# Mutations in a nanobody designed against pyridoxamine 5'-phosphate oxidase

The target is pyridoxamine 5'-phosphate oxidase from Vibrio, possibly a single domain of it.

Target sequence: MSFNLAELAAEEKNRIELDKQAAFLVWKLKQGKAGPEELTKYISSIRSADEQTWFEQCVEKYKRVMGVM

Starting nanobody, numbered sequentially along the chain: QVQLVESGGGLVQAGGSLRLSCAASGRTSSIRTMGWFRQAPGKEREFVAAIIWIGGDTYYADSVKGRFTISRDNAKNTVYLQMNSLKPEDTAVYYCAATQYYAFGLIPELEYYWGQGTQVTVSS

Modelled complex:
């Protein structure tokens, strides 16, 4: 089990990208430009369980921020 | 509480350049993204450029790509917008903005801290 700075930076960049995608998808839901199936499809494309959990947390955050229930 | 102070606006001939600065102060530890919006008279405010604080990734509106460059100075909590090849269409009040979210610029519902704005006027 080893850590290195390049691996940690890549993991952080992946999480940032997932946060941005969550915001964009929730915004599309609010605008009526996407249905809930787009979220389900995107989640199923995420290979890491930790990243799936993070993405779902980001989606819930943005639903609250944008008033999408 | 976050305070943003812009500077560097002014009058410039088409084809010229200006450099805008925005200094952030107060409780800045929650800021994740800083950037710029602009608003011309009678138009809606539009996204210009943003920089993600961690990692320094940048992104731009299509209308300014290749002409504008956003950068930062972490030691001073300051972002810069270098504006080259200016056009009369770039005339607007430029607002510095900061947010705790990474998705700066594309989602108008996100909460932002705002600066006072600085006027940029590009004459033909």

All structures and binding changes here are a computational model's predictions, not observations.

1. We want a binder at least as good as the parent sequence, meaning the best design so far. Does isoleucine in place of Leu106 clear that bar? Result: Yes, it is predicted to match it. This CDR3 leucine only grazes the target's Trp27, while isoleucine rests against the target's Phe24. One hydrophobic contact seems to substitute for another, and the parent sequence stays.

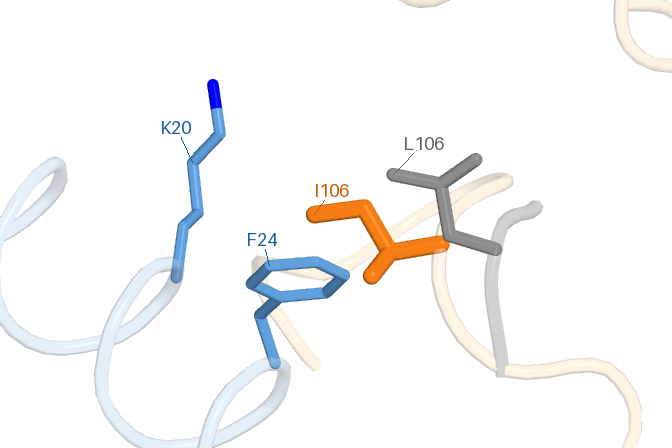
Isoleucine in place of Leu106 near target Lys20 and Phe24, with the old side chain gray, the new one orange and target residues blue. The close-ups each come from a single predicted structure, whose polar contacts are dashed; a bond that most other predictions lack is treated as absent in the text.

2. Does tyrosine in place of Pro108 increase binding, decrease it or leave it unchanged? Result: Essentially unchanged, by prediction. The CDR3 proline lies against the target's Trp27, whereas tyrosine finds no lasting partner. The nanobody shifts: its Ile107 and Glu109 lose Trp27 and its Ile52 leaves target Ile16, but its Asp57 forms a salt bridge with target Lys20. These changes may offset one another. Proline stays.

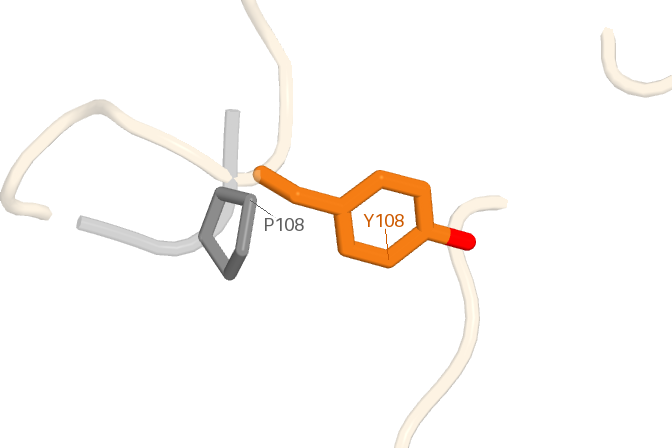
Tyrosine in place of Pro108, with the old binder laid onto the new pose.

3. Does aspartate in place of Tyr102 impair binding? Result: Yes, predicted binding is impaired. The tyrosine, in CDR3, covers the target's Ile16, Asp19 and Lys20, and the variant cannot be placed reliably. Aspartate probably offers too little nonpolar surface, and it could also repel Asp19. We keep tyrosine.

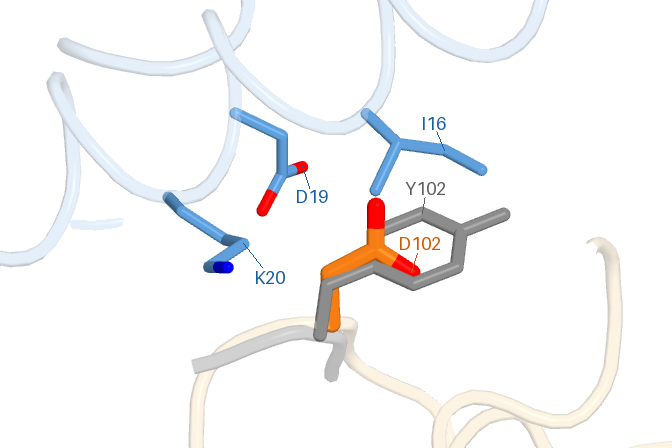
Aspartate in place of Tyr102, laid onto the earlier pose beside target Ile16, Asp19 and Lys20.

4. Can a variant with methionine in place of Ile52, valine in place of Tyr102 and glycine in place of Ala103 equal the parent sequence? Result: No, it is predicted to fall short and is dropped. Ile52 in CDR2 shares the target's Ile16 with Tyr102, while Ala103 in CDR3 brushes target Lys20 and Ala23. No dependable pose emerges. Losing the ring may matter, but we cannot separate these mutations.

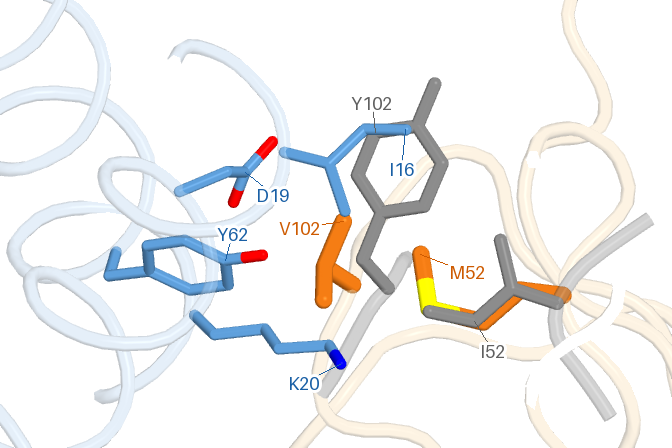
Valine in place of Tyr102 and methionine in place of Ile52, with target Ile16, Asp19, Lys20 and Tyr62.

5. Which way does binding move with isoleucine in place of Gly55? Result: Predicted binding increases. Glycine at this CDR2 position has no persistent contact, but isoleucine reaches the target's Lys13 and Ile16. Lysine has a hydrocarbon stem beneath its charge, so both offer nonpolar surface, and covering it likely explains the gain. This variant becomes the parent sequence.

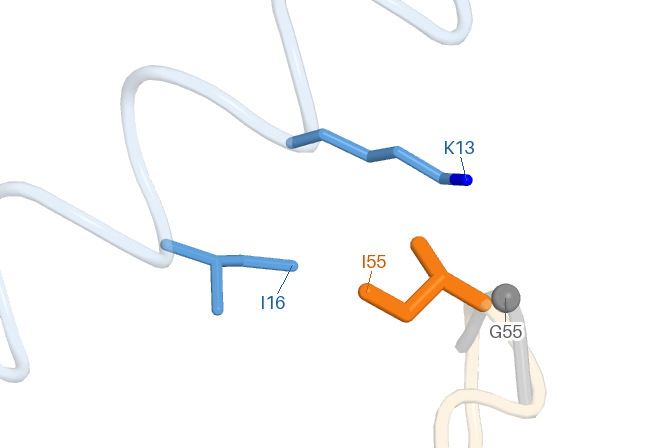
Isoleucine in place of Gly55, with target Lys13 and Ile16.

6. Does threonine in place of Ile31 harm binding? Result: No, it improves predicted binding and is carried forward. Neither residue at this CDR1 position holds onto the target. Elsewhere, the binder's Ile54, Leu106 and Ile107 pick up target Ile16, Lys20 and Tyr62 respectively, while its Leu110 leaves Tyr62. The effect appears indirect, and the contacts do not show how it arises.

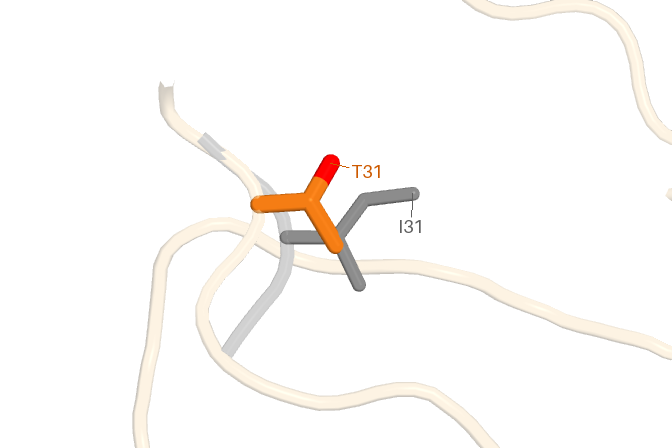
Threonine in place of Ile31, with no target residue near enough to draw.

7. Does lysine in place of Ile107 meet the standard of the parent sequence? Result: No, it is predicted to fall far below it. This CDR3 isoleucine nestles among the target's Ala23, Trp27, Tyr62 and Met66, and with lysine the pose becomes uncertain. Burying a charge in such a hydrophobic patch is probably costly. Isoleucine stays.

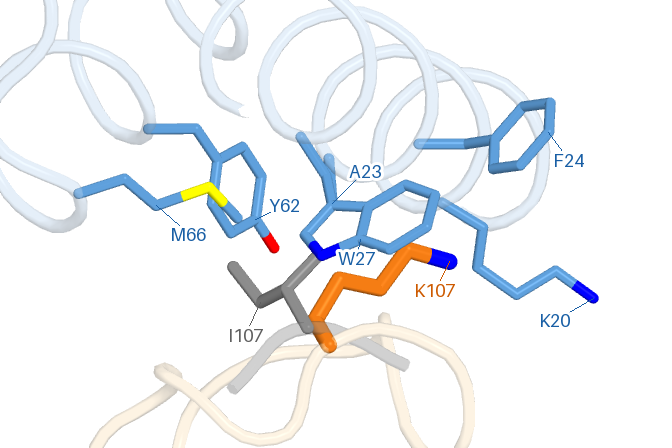
Lysine in place of Ile107, with target residues including Ala23, Trp27, Tyr62 and Met66.

8. How would you classify glycine in place of Pro108: stronger, weaker or the same? Result: Weaker, the model predicts, so proline remains. Position 108 lets go of the target's Trp27 and the nanobody moves. Its Tyr59 gains a hydrogen bond to target Lys20, its Leu106 trades Lys20 for Trp27, and its Ile107 reaches target Val65. However, its Ile54 leaves target Ile16 and its Asp57 loses a salt bridge to target Lys13. Tyrosine earlier lost Trp27 without a penalty, so glycine's flexibility may be the difference.

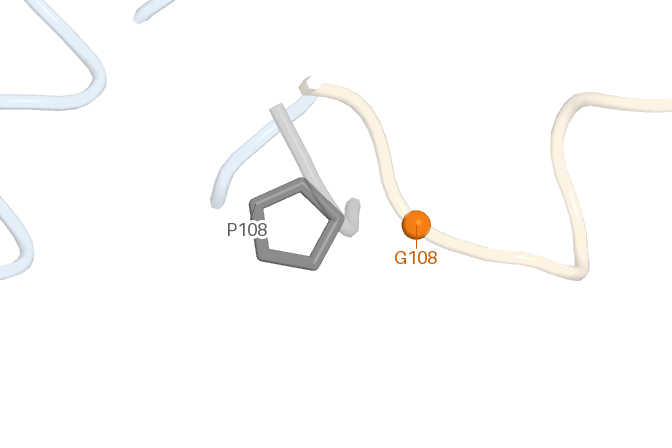
Glycine in place of Pro108, with the old binder laid onto the new pose.

9. Is binding impaired by leucine in place of Tyr101, leucine in place of Ala103 and aspartate in place of Pro108? Result: Yes, severely in the prediction, and none is kept. Tyr101 in CDR3 lies on the target's Tyr62 and Val65, Ala103 skims the neighboring surface, and Pro108 meets target Trp27. The variant has no trustworthy pose. A lost ring, crowding at 103 or the added charge could each contribute.

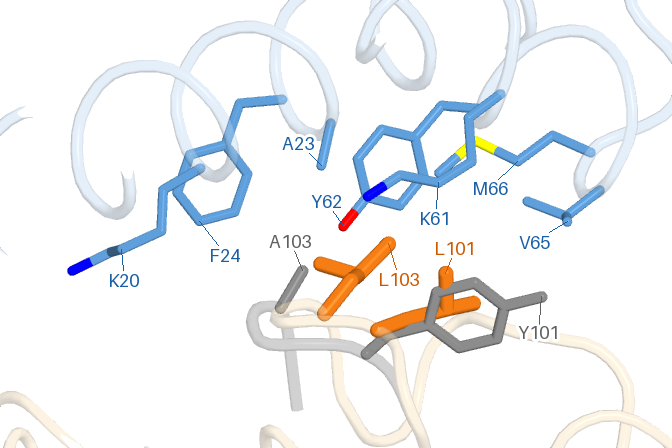
Leucines in place of Tyr101 and Ala103, with target residues including Lys20, Ala23, Tyr62 and Val65.

10. Is the variant with glutamine in place of Tyr101 at least as good as the parent sequence? Result: No, its predicted binding is weaker, and we leave it behind. Glutamine touches the target's Lys61 and hydrogen-bonds to Lys61 and Tyr62, but gives up the ring's packing on Tyr62 and Val65. The binder's Arg32 also approaches the like-charged Lys61. The hydrogen bonds apparently cannot compensate.

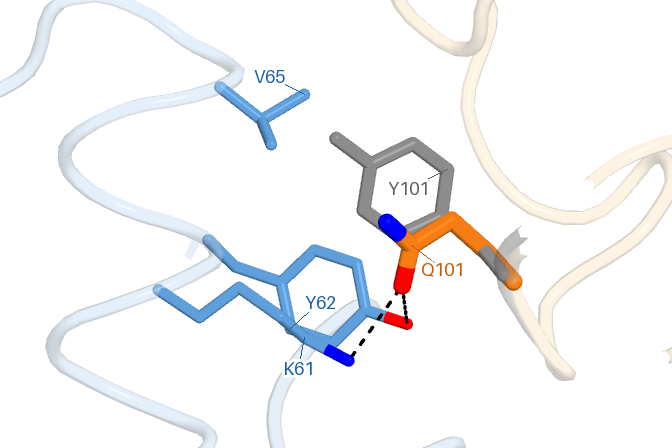
Glutamine in place of Tyr101, with target Lys61, Tyr62 and Val65.

11. Does histidine in place of Tyr102 raise binding, lower it or make no difference? Result: It lowers predicted binding sharply, so tyrosine stays. Both rings contact the target's Ile16 and Asp19, though the variant's Ile54 loses target Glu12 and its Ile107 loses target Tyr62. The smaller, more polar ring may fit less well, but the contacts do not fully explain so large a drop.

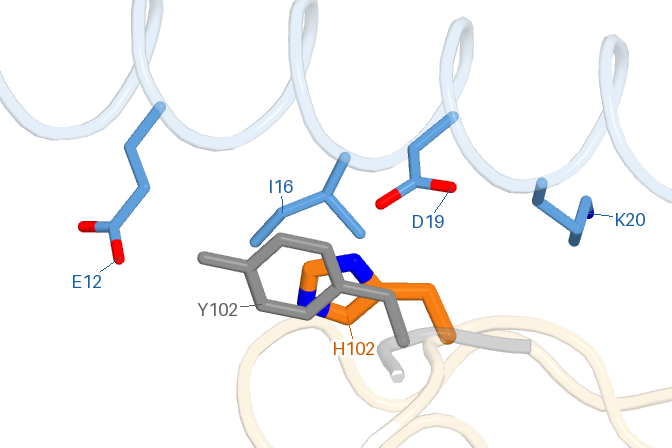
Histidine in place of Tyr102, with target Glu12, Ile16, Asp19 and Lys20.

12. Does binding suffer with phenylalanine in place of Ile55, lysine in place of Tyr101 and valine in place of Ile107? Result: Yes, the predicted loss is large, and the variant is discarded. Ile55 had covered the target's Glu12, Lys13 and Ile16, while the other two residues shared target Tyr62. Now no pose is convincing. Lysine near the target's Lys61 is one suspect, but the altered hydrophobic shapes could matter too.

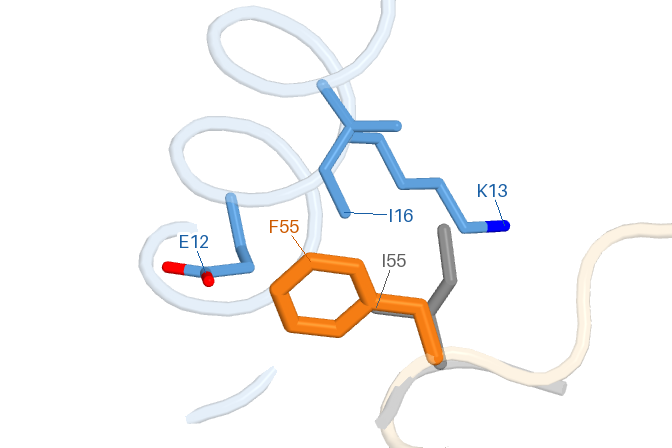
Phenylalanine in place of Ile55, laid onto the earlier pose beside target Glu12, Lys13 and Ile16.

13. With aspartate in place of Tyr101, isoleucine in place of Tyr102 and leucine in place of Ala103, do we match the parent sequence? Result: No, the variant is predicted to bind much worse and is set aside. The rings that covered the target's Tyr62, Val65, Ile16 and Asp19 vanish together as position 103 grows. The model cannot settle on a placement, and we cannot blame any single mutation.

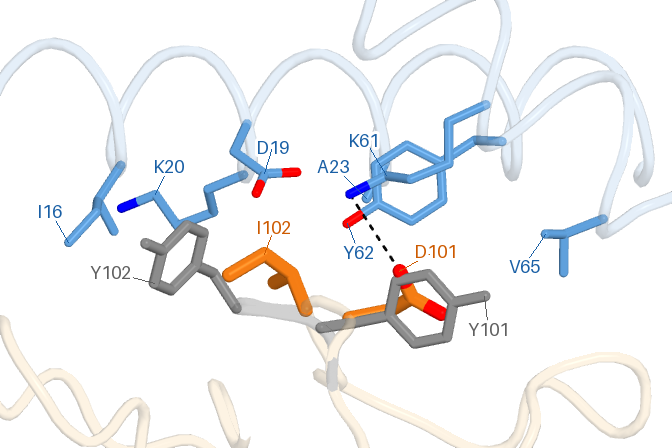
Isoleucine in place of Tyr102 and aspartate in place of Tyr101, with target residues including Ile16, Asp19, Tyr62 and Val65.

14. Does binding rise, fall or hold with serine in place of Asp57, histidine in place of Tyr102 and glutamate in place of Ile107? Result: Predicted binding falls steeply, and the parent sequence stands. Serine cannot form this CDR2 aspartate's salt bridge to the target's Lys13, and glutamate brings charge to the position facing target Trp27 and Met66. The pose is unresolved. Histidine alone was already very costly, so the others' shares are unknown.

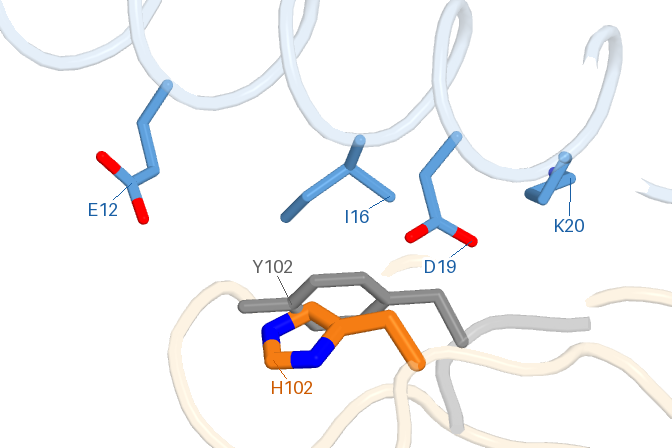
Histidine in place of Tyr102, laid onto the earlier pose beside target Glu12, Ile16, Asp19 and Lys20.

15. Do phenylalanine in place of Tyr101, isoleucine in place of Leu106 and leucine in place of Ile107 impair binding? Result: No, they greatly improve predicted binding, giving a new parent sequence. Phe101 keeps the target's Tyr62 and Val65 and adds Lys61. Position 106 moves from target Lys20 to Ala23, Trp27 and Met66, taking over from 107, which retains only Tyr62. The binder's Pro108 moves from Trp27 to Val65 and Met66, and its Tyr59 hydrogen-bonds to Lys20. Its Ile52 leaves target Ile16, and its Glu109 loses a salt bridge to target Lys30. CDR3 seems to repack more favorably, though this variant alone cannot apportion the credit.

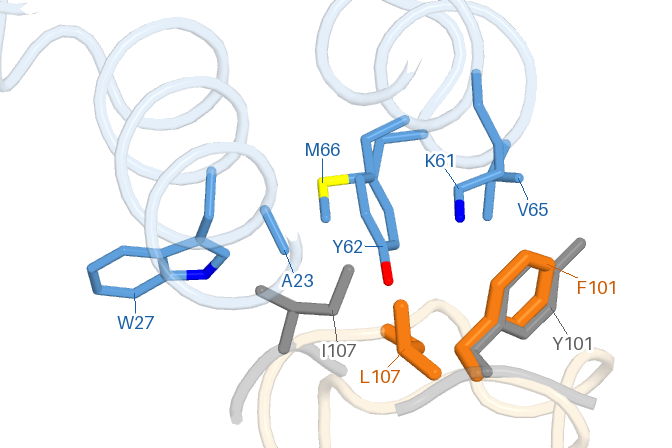
Leucine in place of Ile107 and phenylalanine in place of Tyr101, with target residues including Trp27, Lys61, Tyr62 and Val65.

16. Does tyrosine in place of Phe101 keep us level with the parent sequence? Result: Yes, the two are predicted to bind about equally. Either ring lies against the target's Lys61, Tyr62 and Val65, suggesting that the hydroxyl matters little. The binder's Tyr59 loses its hydrogen bond to target Lys20 without evident cost. Phenylalanine stays.

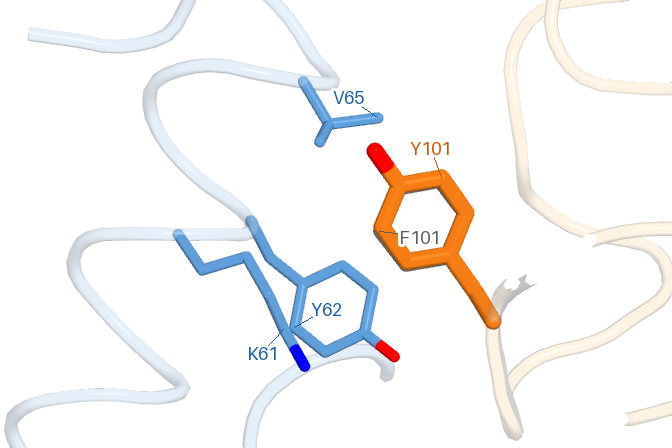
Tyrosine in place of Phe101, with target Lys61, Tyr62 and Val65.

17. Is binding increased, decreased or unchanged by tyrosine in place of Leu107? Result: Greatly decreased, according to the model, so leucine stays. Position 107 leaves the target's Tyr62 for Ala23, Phe24, Trp27 and Met66. The binder's Ile106 loses Ala23 and Met66, and its Pro108 loses Val65, although its Glu109 reaches Val65 and Met66 and pairs again with target Lys30. The bulky ring probably displaces better-fitting neighbors.

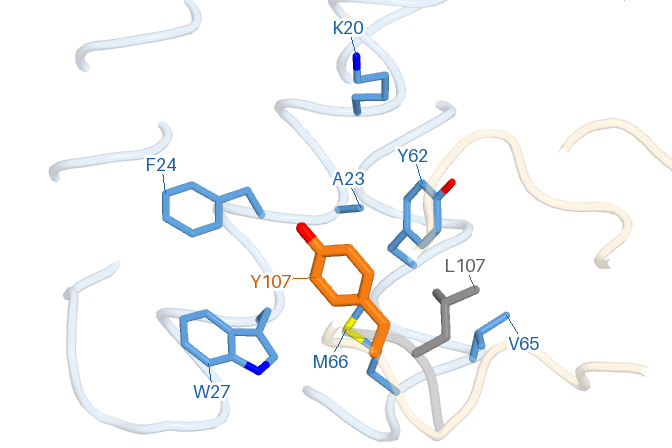
Tyrosine in place of Leu107, with target residues including Ala23, Phe24, Trp27, Tyr62 and Met66.

18. Does leucine in place of Ile106 weaken binding? Result: Yes, predicted binding weakens, and isoleucine is retained. Leucine keeps the target's Trp27 but exchanges Ala23 and Met66 for Phe24, and the binder's Tyr59 loses its hydrogen bond to target Lys20. These isomers were equivalent in the starting design, so isoleucine's advantage seems to depend on the surrounding mutations.

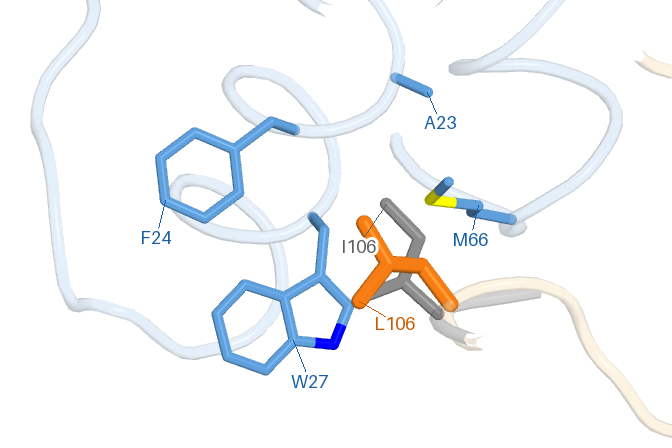
Leucine in place of Ile106, with target Ala23, Phe24, Trp27 and Met66.

The best design overall is variant 15, carrying Thr31, Ile55, Phe101, Ile106 and Leu107. It is predicted to bind far better than the starting nanobody, with a confidently modelled interface.

Final sequence: QVQLVESGGGLVQAGGSLRLSCAASGRTSSTRTMGWFRQAPGKEREFVAAIIWIIGDTYYADSVKGRFTISRDNAKNTVYLQMNSLKPEDTAVYYCAATQFYAFGILPELEYYWGQGTQVTVSS

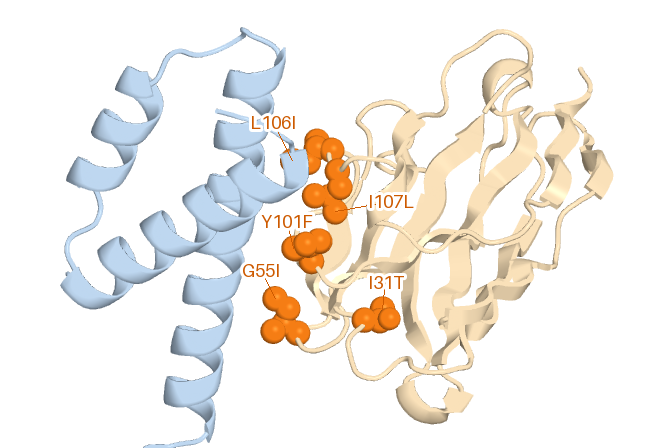
The final complex, with the target pale blue, the binder pale orange and side chains that differ from the start as orange spheres.

What does this target want? The predictions favor close hydrophobic packing against its helices. In CDR3, they favor phenylalanine or tyrosine at 101 over the target's Lys61, Tyr62 and Val65, and tyrosine at 102 over its Ile16 and Asp19. Isoleucine at 106 fits target Ala23, Trp27 and Met66 when paired with leucine at 107 on Tyr62, while proline at 108 covers Val65 and Met66. In CDR2, isoleucines at 54 and 55 cover target Ile16 and Tyr59 meets target Lys20. Threonine at 31 appears to help indirectly.

The predictions argue against glutamine at 101, aspartate or histidine at 102, charge or a bulky ring at 107, and glycine at 108. Alanine is the cautious choice at 103, where replacements were tested only in combination. New hydrogen bonds or salt bridges do not appear to repay the loss of well-fitted nonpolar packing.